The binder covers a largely nonpolar surface of an archaeal PqqD family protein, where one face of a helix lies among neighbouring strands and a loop near the N-terminus.

Target sequence: MTVEIEVPVDHPLNSYRPVRTPVWWGWRGEVGKRCSSPSHTGRPVVLRIEKQFSRFERALARLFRAPKEVRRPLDQMNSLIWELADGQHDFADIVQHLNDAFEEEATPVVERSTAAVRGFVALGVMKLVPEGGAVTWTTEPGQVPQEQSLEPKDPDMDHWS

Starting binder, a nanobody: QVQLQESGGGLVQAGGSLRLSCAASRSLSGNYDMNWYRQPPGMQRELVATILSDGLELYADSVKGRFTISRDRARNTVYLQMNSLKPEDTGVYYCNAWLHPPGTLTYDSYWGQGTQVTVSS

A model of the two together, with the target as the first chain:
């Protein structure tokens, strides 16, 4: 049975579409729980964010061939939120879809969705677009350079959130 | 560990102004949101204003156009400018920070102790 989730009318995100920005990201792992939106594949998402090196740090990174990327694997719920942040869903839509796919696991769904969206904004990979606003950038995954990978280099040591 | 200290509260006549400050005990470098809540007498705490990590300002409908949130990253301080105050704005005002650690989507939440604002008619 589908339960309609009420996002309070005065919730600060209620009138916004959370929209992912152009970053390198892709899928890994198997299909899990899905919602009904065609934007949701059900696969875990991995984000790739380029490290910001100082001039000294860049010289050291070249000398030791250190990678310029940080990989951010997303859990199943945050992967759903990420995939629905395509400019076609407002915050209330995303909350509803998360609840439909994960039910009790998503509880408390409004608070969880709020924290995730604020976290993505803090990472610099998501913007809040007001109702009626235009999305002027691509939301499709970027290309991963050939020398880099979204897969963990050491599965036991490369765990993130 | 971050400690937040509010200041600037007090007694003011309706139509007046107050500016609240919230100073953090250490630099909040990186990405963080700052929030102001208020608790009117005998009521539950309610969100008043937010400034997100990217600078977007969000306001409760009851204060839009009268209150302005701002942030001074150099002084580790957030402000709430409250103009055209009404008796309904009376309550304890709390500062709240959401710190977003790098590499995760989790956050740590820290609360101030509150400052009293009383608006007399």
């Amino acid at each position: 049975m589908t339960v309609e989730i009420e996002v309070p009318v005065d919730h600060p995100l209620n009138s916004y579409r959370p929209v992912r920005t152009p970053v390198w990201w892709g899928w890994r792992g198997e299909v899990g729980k899905r919602c009904s939106s065609p934007s949701h594949t059900g696969r875990p998402v991995v984000l790739r964010i380029e490290k910001q090196f100082s001039r000294f740090e860049r010289a050291l990174a070249r000398l030791f061939r250190a990678p310029k990327e940080v990989r951010r694997p997303l859990d199943q719920m945050n992967s759903l939120i990420w995939e629905l942040a395509d400019g076609q869903h407002d915050f209330a839509d995303i909350v509803q879809h998360l609840n439909d796919a994960f039910e009790e696991e998503a509880t408390p769904v409004v608070e969880r969705s709020t924290a995730a969206v604020r976290g993505f904004v803090a990472l610099g990979v998501m913007k809040l677009v007001p109702e009626g606003g235009a999305v002027t950038w691509t939301t499709e995954p970027g290309q991963v350079p050939q020398e880099q990978s979204l897969e963990p280099k050491d599965p036991d040591m490369d765990h993130w959130s | 560990q971050v400690q937040l200290q509010e200041s600037g509260g007090g007694l003011v006549q309706a139509g007046g102004s107050l500016r609240l400050s919230c100073a953090a005990s250490r630099s909040l470098s990186g990405n963080y949101d700052m929030n102001w809540y208020r608790q009117p007498p005998g009521m539950q705490r309610e969100l008043v204003a937010t400034i997100l990590s990217d600078g977007l300002e969000l306001y409760a409908d009851s204060v839009k156009g009268r209150f302005t949130i701002s942030r001074d990253r150099a002084r580790n301080t957030v402000y709430l400018q409250m103009n055209s105050l009404k008796p309904e704005d009376t309550g304890v005002y709390y500062c709240n920070a959401w710190l977003h650690p790098p590499g995760t989507l989790t956050y740590d939440s820290y609360w101030g102790q509150g400052t009293q604002v009383t608006v007399s008619s």

Residues are numbered sequentially along each chain, without an antibody numbering scheme. None of these binders has been made or assayed, and all structures and binding effects are computed.

At the outset, the binder's D33 forms a salt bridge with R118 on the target helix, and its N35 hydrogen bonds to the same arginine. CDR3 lies along this helix, while CDR2 extends toward the target's P12, Y16 and L128. Each variant is compared with its parent, the best design up to that point.

For N31P in CDR1 with H100F in CDR3, the predicted outcome is a large gain of affinity. P31 stays against the target's A122 but gives up the asparagine's hydrogen bond to its backbone. F100 retains the histidine's contacts with R118 and A122 and adds G119. A nonpolar ring plausibly suits the flat patch that glycine leaves on a helix, although neither substitution is examined alone. Both are carried forward.

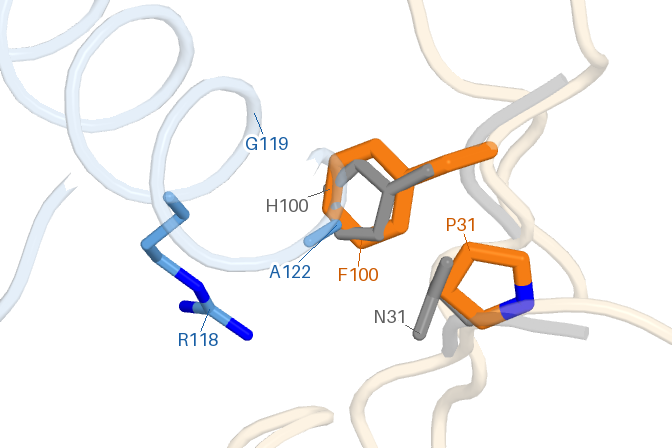
H100F and N31P beside target R118, G119 and A122, with old side chains gray, new ones orange and target residues blue. Here and below, any dashes link polar atoms that lie close in one sampled model; the discussion ignores those that don't recur across predictions.

The F100R and L105S variant is likely to bind much less avidly than the parent. In the parent, F100 and the CDR3 residue L105 both cover the target's G119, and L105 also touches F120. The variant cannot be placed reliably. Serine probably leaves this nonpolar patch uncovered, and arginine would bring a like charge toward R118.

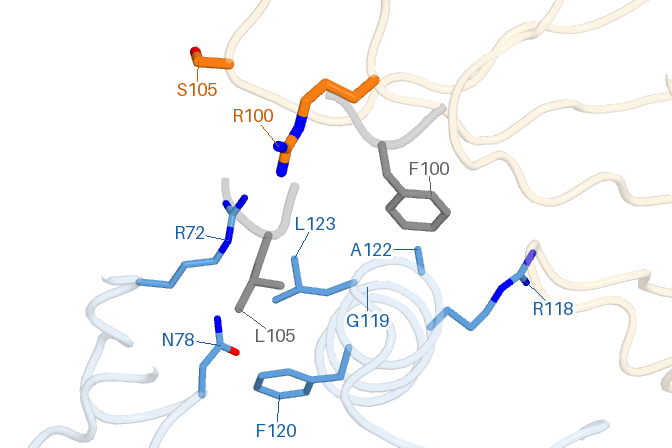
L105S and F100R, overlaid on the parent's pose, near target R118, G119 and F120.

With P31W and the CDR2 substitution L56P, predicted binding falls sharply. W31 reaches the target's V121 as well as A122, but P56 loses the leucine's hold on Y16 and L128. The binder's L52, S53 and D54 also lose their packing against the helix, while residues 60 to 62 meet the target's D10. CDR2 appears to shift, and the new contacts do not compensate.

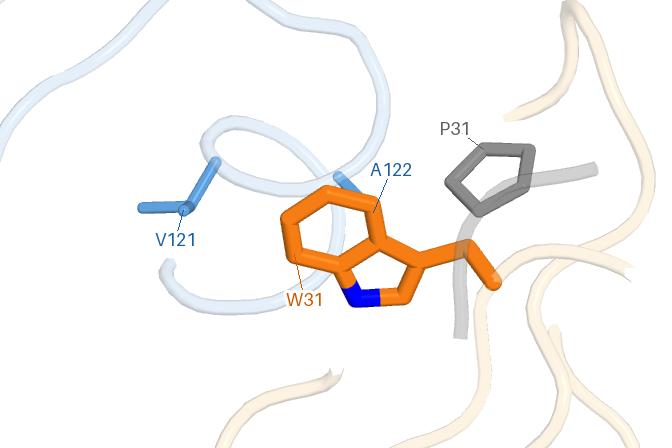
P31W beside target V121 and A122.

For S53I in CDR2, the expected result is a large loss of affinity. The parent's serine sits against the target's A122 and hydrogen bonds to its backbone, whereas the variant has no dependable pose. Isoleucine lacks the hydroxyl, and its branched side chain may crowd the helix.

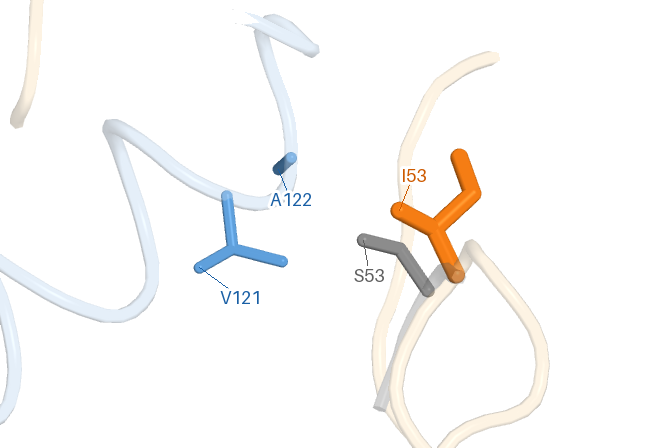
S53I beside target V121 and A122.

The W98E variant is likely to bind far more weakly than the parent. This CDR3 tryptophan lies against the target's A115 and R118, and without it the complex is uncertain. Glutamate could in principle pair with arginine, but the binder's D33 already does so, and the broad ring surface seems to matter more.

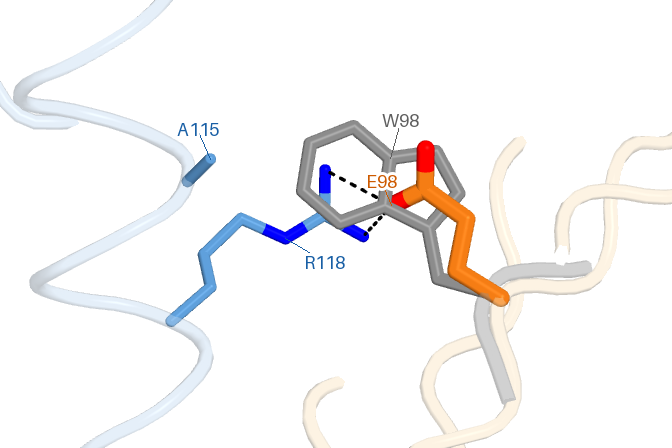
W98E beside target A115 and R118.

With L58E in CDR2, modelled binding drops steeply. The leucine rests on the target's P12 and Y16, and no convincing arrangement emerges for glutamate. A carboxylate would probably shed water against these rings without finding a compensating charge.

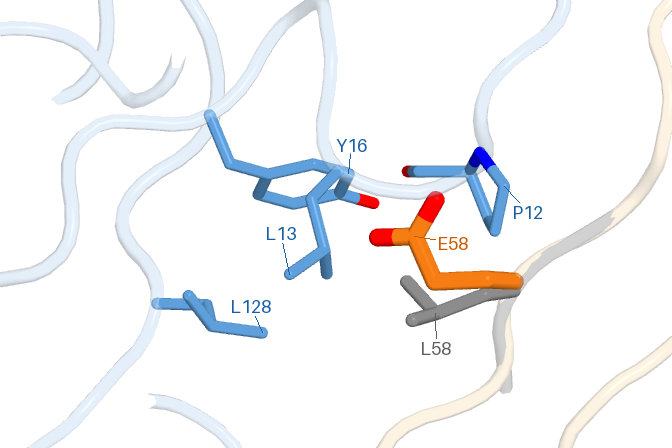
L58E, overlaid on the parent's pose, near target P12 and Y16.

For L56P alone, the predicted outcome is a large loss of affinity. The leucine bridges the target's Y16 and L128, and the proline variant has no reliable pose. Proline shortens the side chain and constrains the backbone, either of which could unsettle CDR2. This substitution could therefore account for the earlier loss with P31W, leaving the tryptophan's own effect unknown.

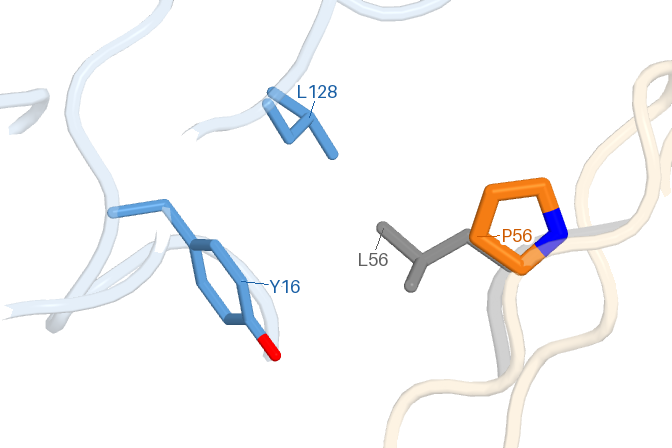
L56P beside target Y16 and L128.

The L52I and L56P variant is likely to bind much less avidly than the parent. The parent's L52, also in CDR2, touches the target's R118, but the variant's contacts cannot be assigned. Because L56P is damaging by itself, the result shows only that isoleucine does not rescue it.

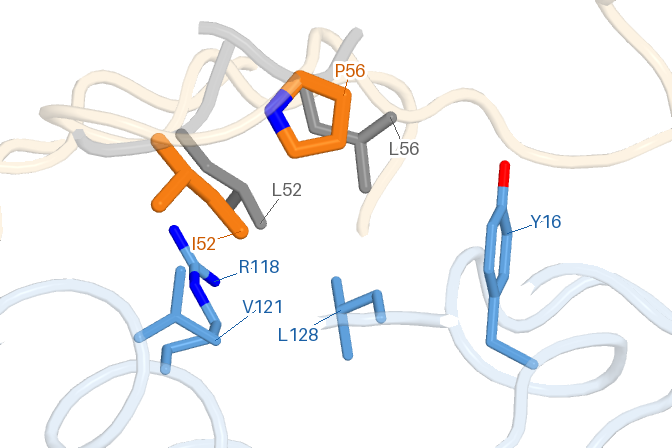
L52I and L56P near target Y16, R118 and L128.

With G103Y in CDR3, predicted binding rises. Glycine only grazes the target's R72. Tyrosine lies against I49, K51 and V70 and hydrogen bonds to the backbone of Q52, while its own backbone bonds to R72. The gain probably comes from extending the interface onto these strands, with a ring for their nonpolar surface and a hydroxyl for the adjoining loop. G103Y joins the parent.

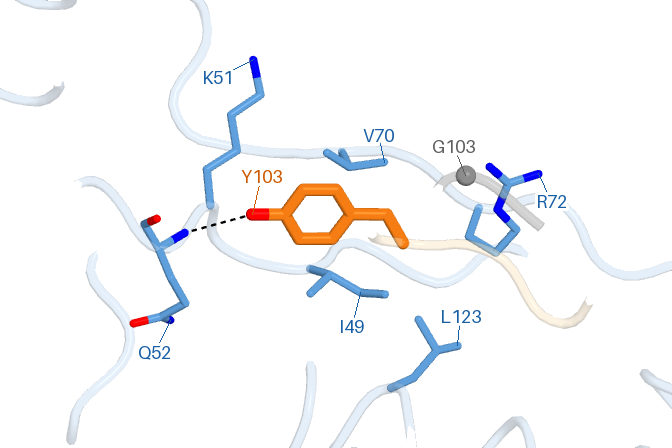
G103Y among target I49, K51, Q52, V70 and R72.

For Y103D, the computed outcome is a loss of affinity. Aspartate forfeits the tyrosine's packing and hydrogen bonds and, like glycine, merely brushes the target's R72. Although K51 and R72 are positively charged, the site appears to reward reach and ring surface over a short acid.

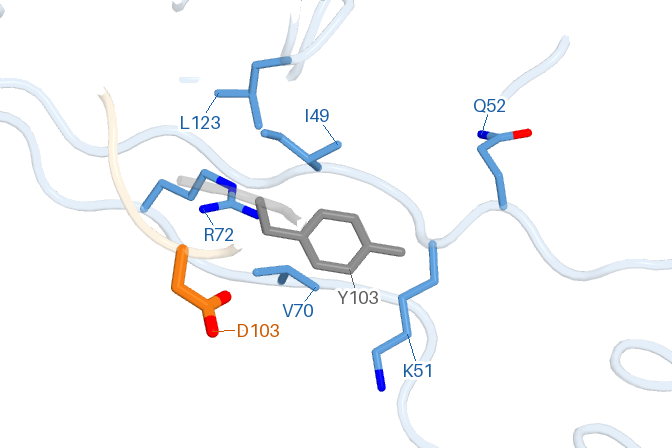
Y103D among target K51, Q52, V70 and R72.

The L58A and F100Y variant is likely to bind about as well as the parent. A58 still meets the target's P12 and Y16, and Y100 still covers R118, G119 and A122. Elsewhere, the binder's L52 gains L128, its A60 and D61 reach D10, and its D33 loses packing against R118. Both substitutions seem tolerated, though opposing effects could cancel, and neither is retained here.

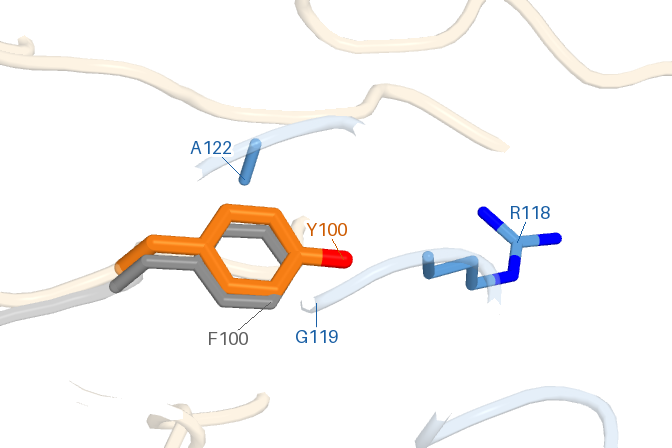
F100Y beside target R118, G119 and A122.

With F100L and Y107K, both in CDR3, expected binding falls markedly. The parent's rings cover the target helix, F100 at R118, G119 and A122 and Y107 at A115, and the variant cannot be positioned with confidence. Losing flat aromatic surface or adding positive charge near the helix could be responsible, but the two substitutions cannot be separated.

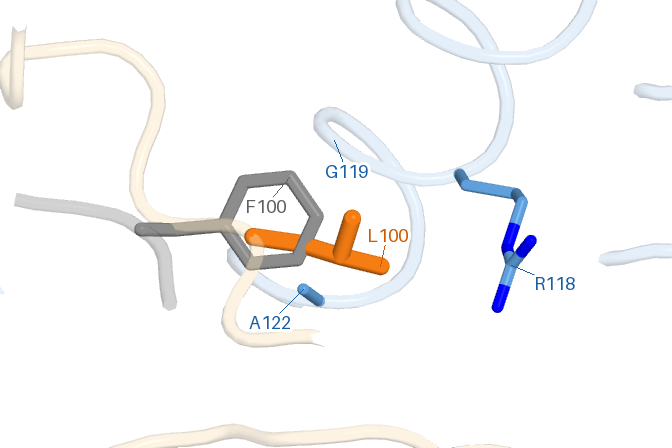
F100L beside target R118, G119 and A122.

For L52A with L58I, the predicted outcome is a large loss of affinity. I58 preserves the contacts with the target's P12 and Y16, whereas A52 loses R118 and finds no consistent partner. The truncation at 52 is thus the likelier cause, although it is not isolated.

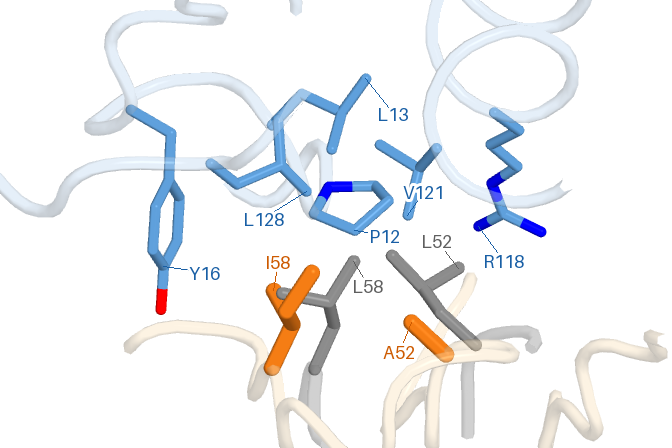
L58I and L52A near target P12, Y16 and R118.

The L52D variant is likely to bind far less avidly than the parent. The leucine's contact with the target's R118 gives way to an unresolved complex. Despite the nearby arginine, this position faces nonpolar V121 and L128, where burying an acid is probably costly.

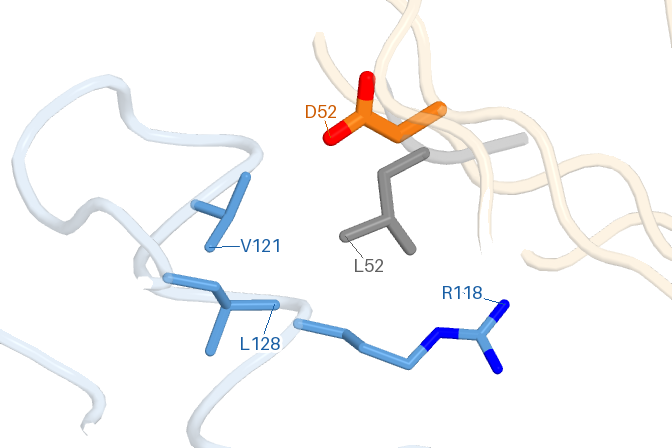
L52D, overlaid on the parent's pose, near target R118, V121 and L128.

With L52F and L58A, predicted binding goes up. F52 keeps the target's R118 and adds P12, L13, Y16 and L128, while A58 keeps P12 but relinquishes Y16. The binder's T50 now touches P12, its E57 backbone bonds to Y16, and its A60 meets D10, although D33 loses packing on R118 and Y103 on I49. The ring appears to fill a hollow between helix and loop, perhaps using room freed by alanine. L52F is not examined alone, and the pair is carried forward.

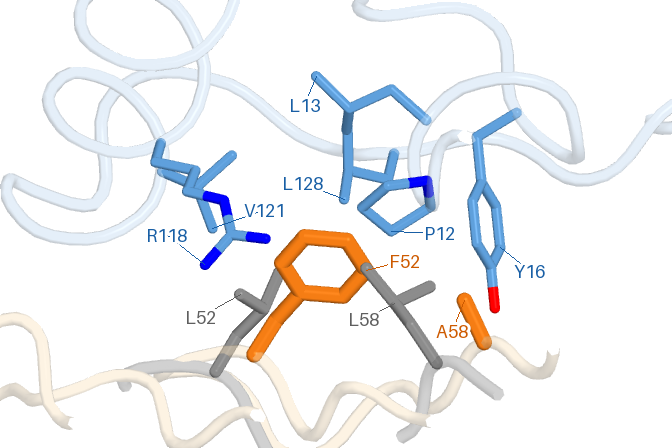
L52F and L58A among target P12, L13, Y16, R118 and L128.

For F52D, the predicted outcome is a large loss of affinity. The ring that spans the target's P12, L13, Y16, R118 and L128 is removed, and no trustworthy pose remains. As with L52D, a short charged side chain seems ill suited to this hollow.

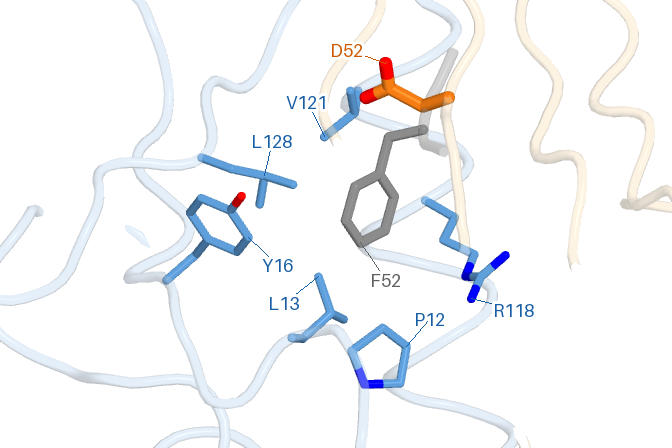
F52D, overlaid on the parent's pose, among target P12, L13, Y16, R118 and L128.

The best design combines N31P, L52F, L58A, H100F and G103Y. Its interface is modelled with confidence, and it is predicted to bind far more strongly than the starting nanobody.

Its sequence: QVQLQESGGGLVQAGGSLRLSCAASRSLSGPYDMNWYRQPPGMQRELVATIFSDGLEAYADSVKGRFTISRDRARNTVYLQMNSLKPEDTGVYYCNAWLFPPYTLTYDSYWGQGTQVTVSS

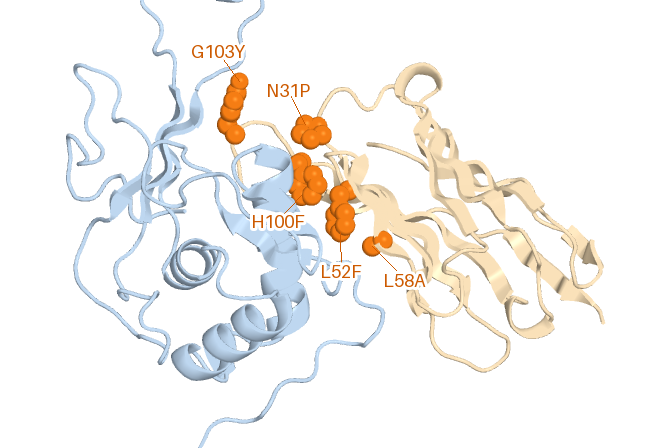
The whole complex, with the target pale blue, the binder pale orange and side chains that differ from the start as orange spheres.

The predictions favor a binder that covers the target helix with aromatic and nonpolar side chains: tryptophan at 98, phenylalanine or possibly tyrosine at 100, and, on less direct evidence, L105 and Y107. The binder's D33 and N35 supply polar partners for the target's R118, though neither is varied. In CDR2, the preferred arrangement is phenylalanine at 52 with alanine at 58, a small serine at 53, and leucine at 56 against the target's Y16 and L128. Tyrosine at 103 extends the interface to the neighbouring strands. The models disfavor proline at 56, isoleucine at 53, and acids at 52, 58, 98 or 103, even where a positive target residue lies close by.